Interviewer: How does a nanobody grip a site where oily side chains lie among charged and polar groups, spread over helices and loops? The target is a ClpX-type ZB domain-containing protein from Actinomycetes.

Target sequence: MTIRCTFCNKPHTEVGRMVAGPGVHICNECVSLADAIIQEYKDKPAELRLPPWESLGDDQMLDHIPRVAAAIDQVEADLRAWVQELRRRGVTWARIGAALGITRQSAWERFSGEE

Starting nanobody: QVQLVESGGGLVQAGDSLRLSCAASGLTFSDYSMGWFRQAPGREREFVASITGKDGTAYGTDSVKGRFAISRDNAKNTMYLQMNSLKPEDTAVYYCAASHEKLYGLMWHYWGQGTQVTVSS

Modelled complex:
């Protein structure tokens, strides 16, 4: 399993430091870049109302969506790991469902795959 | 510190050509997508053209397609906009912008001060 920066998609083996959040990670390079960007925006950001794709052609958009899909997969894997550990501890599907705002049956259908 | 400086604007006649330049400093130029935007008085800023850093893939809005060509020279940290067959409706302040490709190249993070292009009929 390779942990990847959610921002730049570099594997943890190619960066110096990673900070974890819920299902997400940010590397030291992206922290530095994000900080620099935030400092530049402080006064008058152009109204960033443009949809992100206004400046992209179809092929560039098609190149982008796999990166978003990979981020979804990483977050989903983390959620499944948390749910699997809860199940190992004997926590019921009813309690897991309540925590997620879904029914017991919906929780079971989504996460029980290999029980 | 990132700086983007546009040049090459001026007053021209309809049908003329101009070439705009954007000199970039304080960044690793090849990591950035570069773009041109324009704003006419009383109007919203609008996208004109962009070019990726990785492979130099260009994209331009329909209204300038076939007339404007964007290019970049990574060795000189400079992006260009060749503007041909200029029309009075191309009159605007033209802005250079940069977007870091690590952050998907979808938000324009740095902006130049702009260069005026005026096309008289």
């Amino acid at each position: 399993m390779t942990i990847r920066c959610t921002f730049c998609n570099k594997p943890h083996t190619e960066v110096g430091r990673m900070v974890a959040g819920p299902g997400v990670h940010i590397c030291n390079e992206c922290v530095s870049l994000a900080d620099a960007i935030i400092q530049e925006y402080k006064d008058k950001p152009a109204e960033l109302r443009l949809p992100p794709w206004e400046s992209l052609g179809d092929d560039q958009m098609l190149d982008h969506i796999p990166r978003v899909a990979a981020a979804i997969d990483q977050v989903e894997a983390d959620l499944r790991a948390w749910v699997q550990e809860l199940r190992r501890r004997g926590v019921t599907w009813a309690r897991i469902g309540a925590a997620l705002g879904i029914t017991r049956q919906s929780a079971w259908e989504r996460f029980s795959g290999e029980e | 510190q990132v700086q983007l400086v546009e040049s090459g604007g001026g007053l021209v006649q309809a049908g003329d050509s101009l070439r705009l330049s954007c000199a970039a400093s304080g960044l690793t130029f090849s990591d950035y997508s570069m773009g041109w935007f324009r704003q006419a008085p009383g109007r919203e800023r609008e996208f004109v053209a962009s070019i990726t850093g990785k492979d130099g893939t260009a994209y331009g809005t329909d209204s300038v397609k076939g007339r404007f060509a964007i290019s970049r020279d990574n060795a000189k940290n400079t992006m260009y906009l060749q503007m041909n067959s200029l029309k009075p409706e191309d009159t605007a302040v033209y802005y250079c912008a940069a977007s870091h490709e690590k952050l998907y190249g979808l938000m324009w993070h740095y902006w130049g001060q702009g260069t005026q292009v005026t096309v008289s009929s």

Designer: Every structure and outcome here is computed rather than measured. Numbering runs sequentially along each chain; mutations are always in the binder, and their contact partners belong to the target.

Interviewer: Tyr59 in CDR2 rests on Ser55, Leu56 and Gly57. In CDR3, Trp108 hydrogen-bonds to Ser55 and Tyr110 meets Glu40. Do Tyr59Phe, Trp108Arg and Tyr110Asp weaken binding?

Designer: Yes, predicted binding falls. No reliable pose emerges, so the cause is unclear.

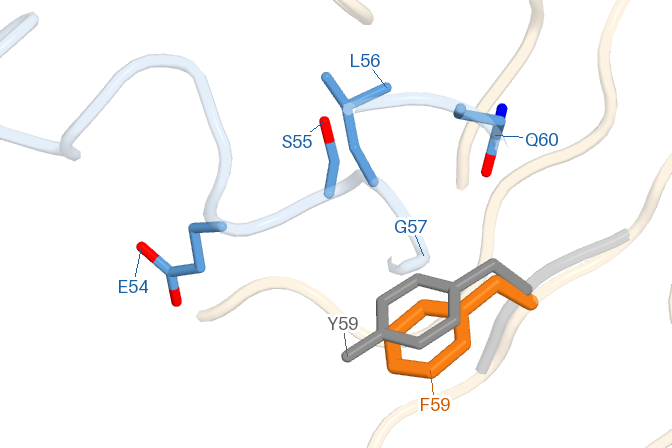
Tyr59Phe near target Ser55, Leu56 and Gly57, with the old side chain gray, the new orange and the target blue. Here and below, any dashes link polar atoms that lie close in one sampled model; the description keeps to bonds found in a majority of the models.

Interviewer: In CDR3, Leu103 touches Phe7 and Leu33, Tyr104 touches His64, and Leu106 has no steady partner. Is the binder worse after Leu103Ile, Tyr104His and Leu106Lys?

Designer: Yes, it is predicted to bind worse, with a placement too uncertain to interpret.

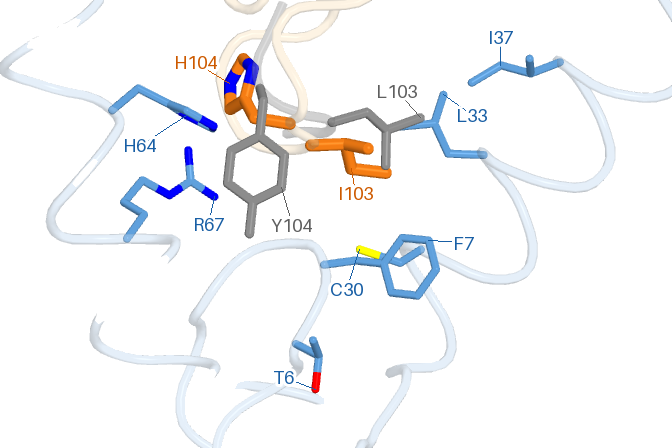
Leu103Ile and Tyr104His near target Phe7, Leu33 and His64.

Interviewer: Ser50 in CDR2 hydrogen-bonds to the Ser55 backbone. Would Ser50Asn hurt the grip?

Designer: No, it improves the modelled grip and becomes the best design so far. Asparagine keeps that bond and adds one to Gln60, probably because its longer amide can serve two partners.

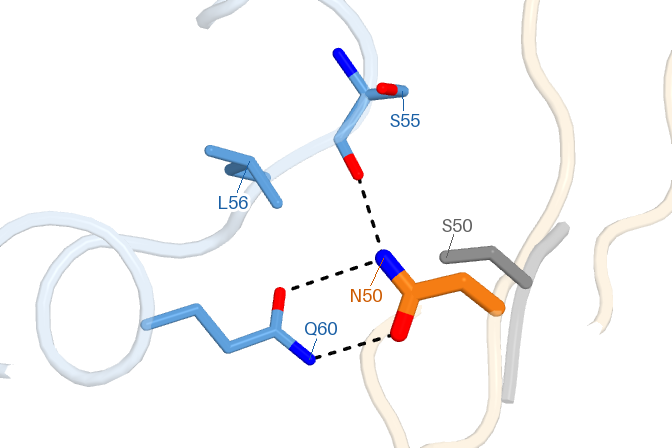
Ser50Asn near target Ser55 and Gln60.

Interviewer: Asn50 holds those bonds, Thr57 in CDR2 grazes Gln60, and His109 in CDR3 contacts Ile37 and Tyr41. How do Asn50Ser, Thr57His and His109Leu alter the interaction?

Designer: The computed interaction is greatly diminished, with no dependable pose. Giving up the asparagine may contribute.

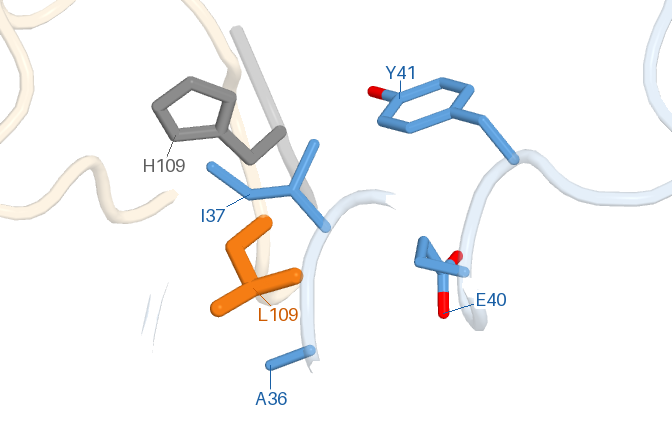
His109Leu near target Ile37 and Tyr41.

Interviewer: Thr52 in CDR2 brushes Gln60, Asn50's partner, while Tyr104 lies against Phe7, His64 and Arg67. Would Asn50Arg, Thr52Leu and Tyr104Arg tighten or loosen the grip?

Designer: Loosen it, the predictions say. Both hydrogen bonds at position 50 vanish, Leu52 finds no steady partner, and Arg104 only skims His64. Arginine seems a poor substitute for either the amide or the ring.

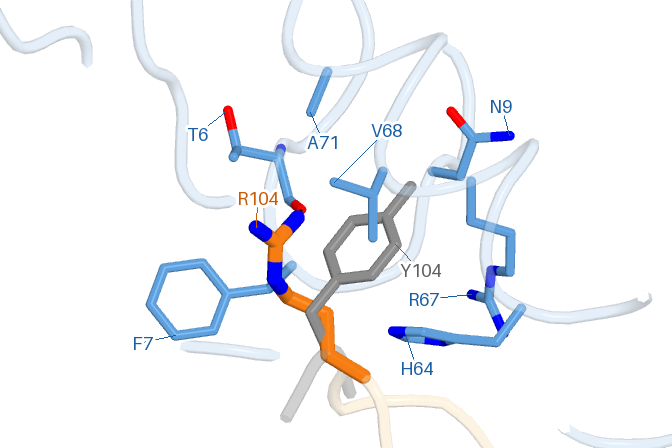
Tyr104Arg near target Phe7, His64 and Arg67.

Interviewer: Tyr59 covers Ser55 through Gly57, and His100 in CDR3 touches Leu33. Do Tyr59Arg and His100Ile weaken binding?

Designer: Yes, predicted binding drops sharply. Without a trustworthy pose, neither mutation can be singled out.

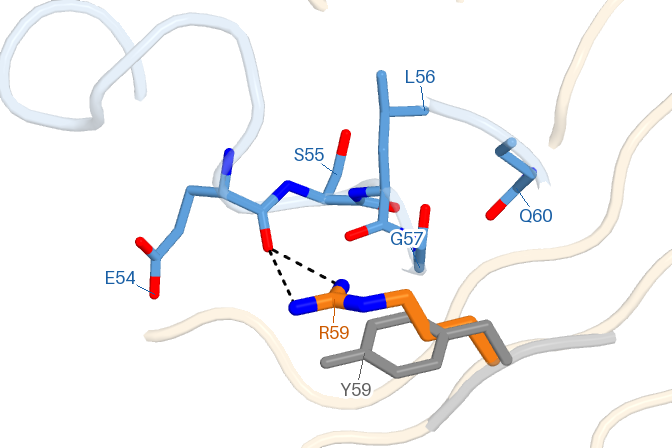
Tyr59Arg near target Ser55, Leu56 and Gly57.

Interviewer: Take those positions again, plus Lys102 in CDR3, which touches Cys8. Is the binder worse with Tyr59Phe, His100Tyr and Lys102Leu?

Designer: Yes, it is expected to bind worse. Its contacts are too uncertain to explain why.

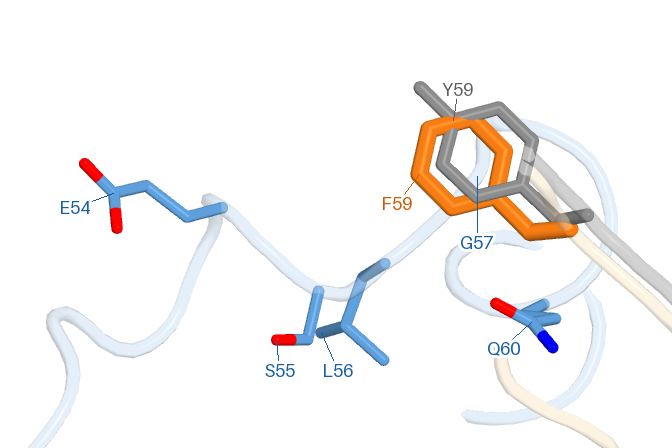
Tyr59Phe beside target Glu54 through Gly57.

Interviewer: Would Tyr59Phe, Trp108Gln and Tyr110Gln hurt the grip, given that these rings sit against the Ser55 region and Glu40?

Designer: Yes, the modelled grip is far weaker. No convincing pose emerges, though removing two aromatic rings plausibly costs packing.

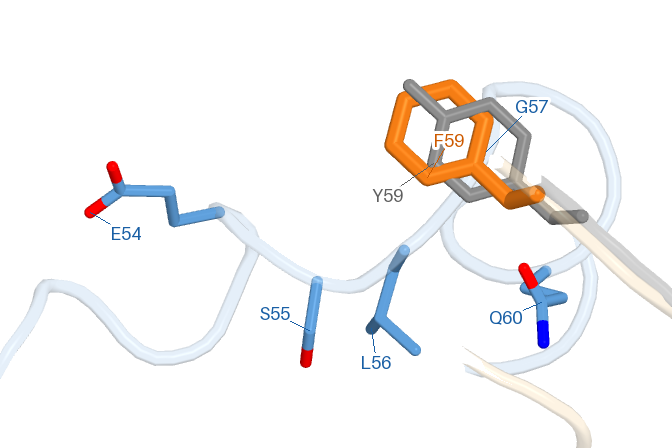
Tyr59Phe near target Ser55, Leu56 and Gln60.

Interviewer: How does Tyr104Met alone alter the interaction, replacing the ring against Phe7, His64 and Arg67?

Designer: The predicted interaction is essentially unaltered, so tyrosine stays. Methionine loses Phe7 but keeps His64 and Arg67, suggesting that a ring is optional here.

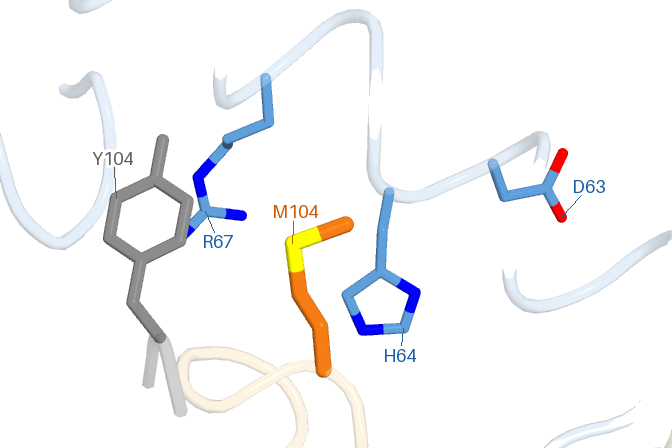
Tyr104Met near target His64 and Arg67.

Interviewer: Leu103 touches Phe7 and Leu33, Gly105 grazes Pro52 and His64, and Leu106 now meets Leu56. Would Leu103Phe, Gly105Pro and Leu106Gly tighten or loosen the grip?

Designer: Tighten it, by prediction, and all three carry forward. Phe103 extends its contacts to Ala34 and Ile37, and its backbone hydrogen-bonds to Arg67. Pro105 settles against Leu56 and His64, while Gly106 makes only glancing contacts. Fuller coverage of the oily patch and a reshaped loop may both help.

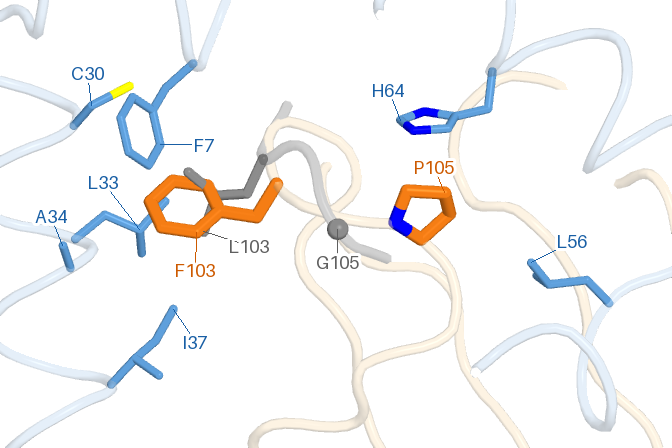
Leu103Phe and Gly105Pro near target Phe7, Leu33, Ile37, Leu56 and His64.

Interviewer: Tyr32 in CDR1 brushes Leu33, and Gly106 skims Pro52, Ser55 and Leu56. Do Tyr32His and Gly106Ser weaken binding?

Designer: Yes, severely in the prediction, leaving no reliable pose. Such light contacts don't explain it; perhaps the loop needs glycine's backbone freedom.

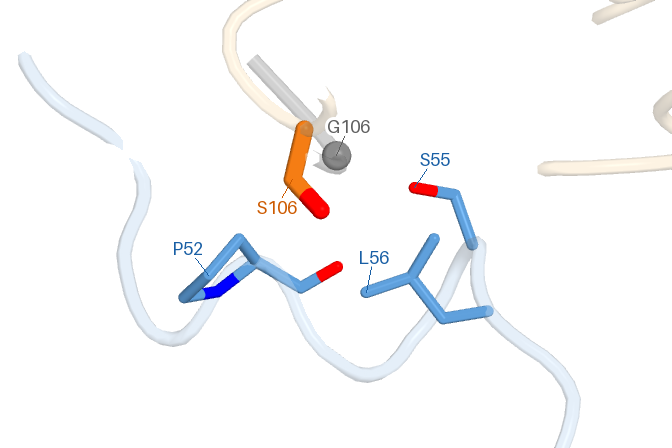
Gly106Ser near target Pro52, Ser55 and Leu56.

Interviewer: Trp108 both presses against Ser55 and hydrogen-bonds to it. Is the Trp108Gln mutant worse than the best design so far?

Designer: Yes, it is predicted to bind worse. Gln108 makes a backbone hydrogen bond to Tyr41 but loses Ser55. Tryptophan's broad ring, with its own hydrogen-bond donor, probably suits that spot better.

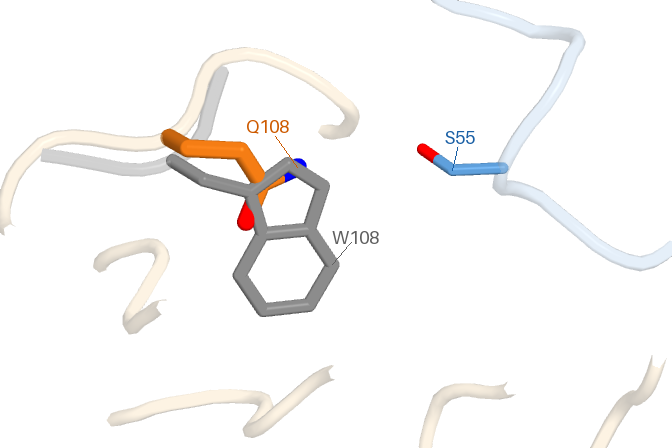
Trp108Gln near target Ser55.

Interviewer: Asn50 bridges Ser55 and Gln60, and Tyr104 now rests on Pro52. Would Asn50His with Tyr104Asn hurt the grip?

Designer: Yes, the computed grip is much weaker. The binder docks differently, with His50 against Leu33 and Asn104 lacking a steady partner. Losing the bridge may unseat it.

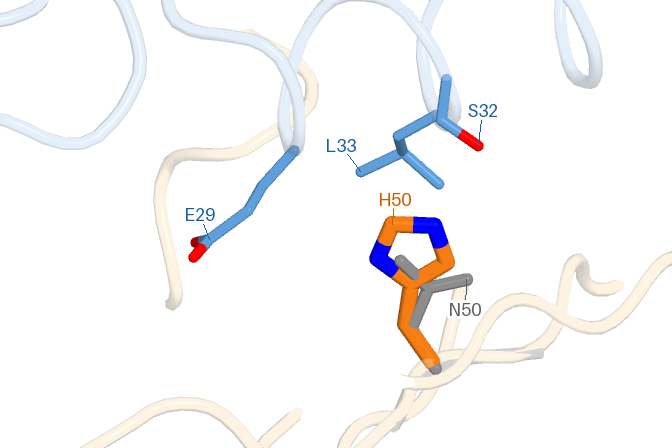
Asn50His near target Glu29, Ser32 and Leu33.

Interviewer: Tyr32 only just reaches Leu33. How does Tyr32Val alter the interaction?

Designer: It leaves the predicted interaction about the same and isn't kept. Valine makes no steady contact, so the ring looks dispensable. That casts suspicion on Gly106Ser in the earlier pair, without proving it responsible.

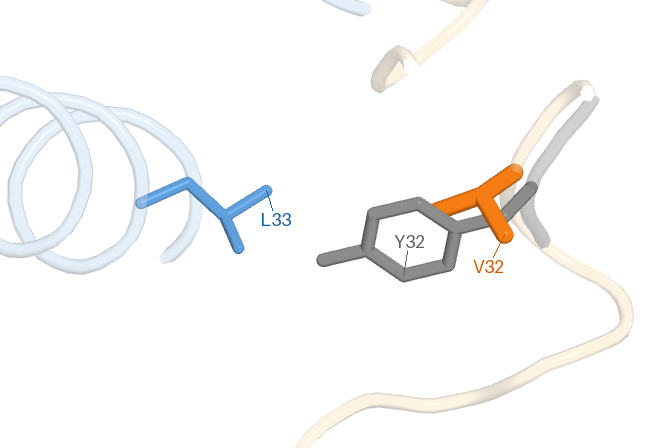
Tyr32Val near target Leu33.

Interviewer: His100 sits on Leu33, and Tyr104 on Pro52. Would His100Leu with Tyr104Glu tighten or loosen the grip?

Designer: Tighten it in the model, giving the best design so far. Leu100 keeps Leu33, which the binder's Lys102 now touches too, and Glu104 hydrogen-bonds to His64. Matching oily with oily and polar with polar likely helps, though the credit can't be divided.

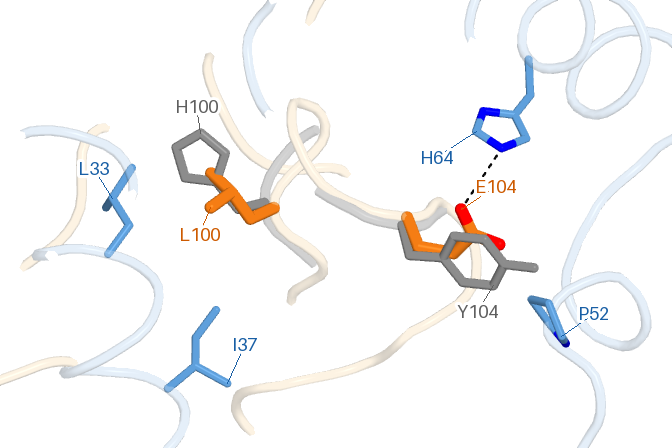
His100Leu and Tyr104Glu near target Leu33, Pro52 and His64.

Interviewer: Lys102 lies along Cys8 and Leu33, its backbone bonded to Arg67. Does Lys102Arg weaken binding?

Designer: No, predicted binding looks unaffected, and lysine stays. Arginine keeps those contacts and adds a salt bridge to Glu29, but approaches the positive Lys10. Attraction and repulsion may cancel.

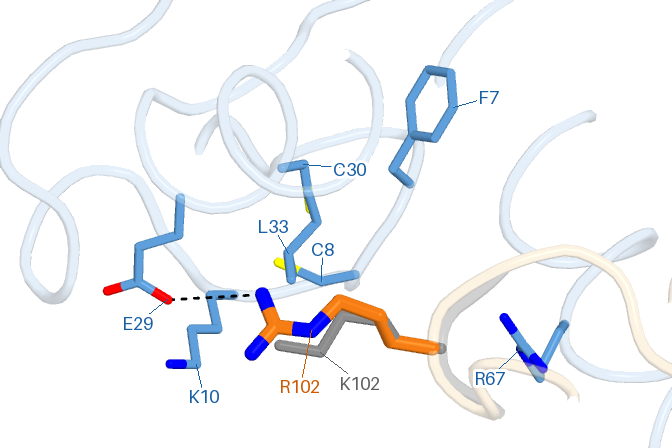
Lys102Arg near target Cys8, Lys10 and Glu29.

Interviewer: His109 leans on Ile37. Is the binder worse after His109Leu?

Designer: Yes, it is expected to bind worse. Leucine touches both Ile37 and Tyr41, but the binder's Tyr110 loses Ile37, which may outweigh the gain.

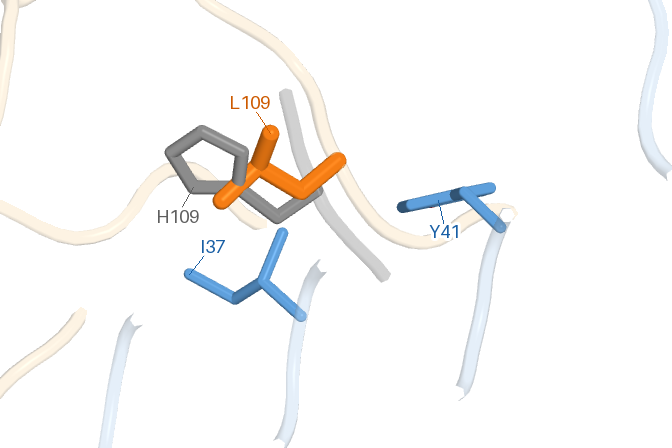
His109Leu beside target Ile37 and Tyr41.

Interviewer: Lys102 contacts Cys8, Leu33 and Arg67, Pro105 meets Leu56 and His64, and Gly106 grazes Pro52, Ser55 and Leu56. Would Lys102Arg, Pro105Gly and Gly106Leu hurt the grip?

Designer: Yes, predicted binding weakens greatly. Positions 105 and 106 have no steady contacts, and the binder's Glu101 and Phe103 lose backbone bonds to Arg67. Since Lys102Arg alone looks neutral, replacing the proline-glycine pair probably disturbs the loop.

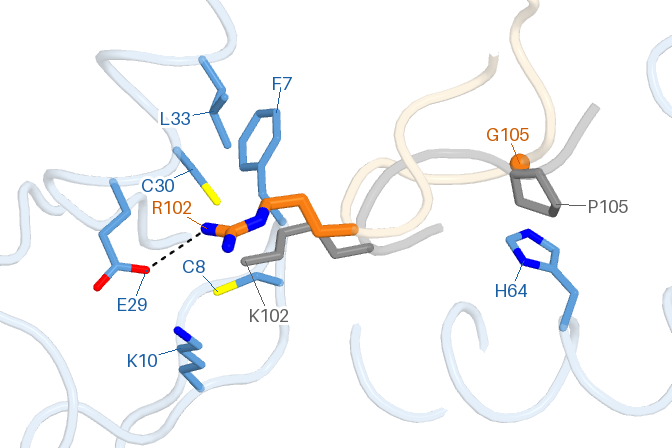
Lys102Arg and Pro105Gly near target Cys8, Glu29, Leu33 and His64.

Interviewer: Which design is best overall?

Designer: The one carrying Ser50Asn, His100Leu, Leu103Phe, Tyr104Glu, Gly105Pro and Leu106Gly. It is predicted to bind far better than the start, with moderate confidence in its interface.

Final sequence: QVQLVESGGGLVQAGDSLRLSCAASGLTFSDYSMGWFRQAPGREREFVANITGKDGTAYGTDSVKGRFAISRDNAKNTMYLQMNSLKPEDTAVYYCAASLEKFEPGMWHYWGQGTQVTVSS

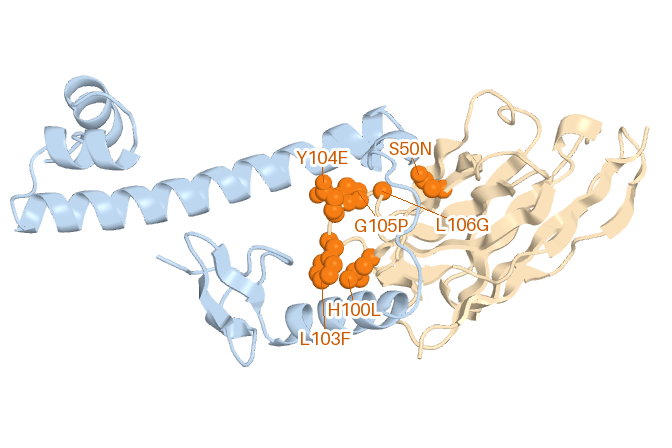
The final complex, with the target pale blue, the binder pale orange and the changed side chains as orange spheres.

Interviewer: What does this target want from a binder?

Designer: The predictions favor hydrophobic side chains, Leu100 and Phe103, on the patch around target Leu33. They also favor Pro105 and Gly106, which may position CDR3's backbone to bond with target Arg67. Polar anchors complete the grip: Asn50 to target Ser55 and Gln60, Trp108 to Ser55, and Glu104 to His64.

They favor keeping the binder's His109 and, less certainly, the rings of Tyr59 and Tyr110, which change only alongside other mutations. Valine at binder position 32 and arginine at 102 appear tolerated. They argue against bulkier residues at 50, glutamine at 108, leucine at 109 and breaking up the proline-glycine pair.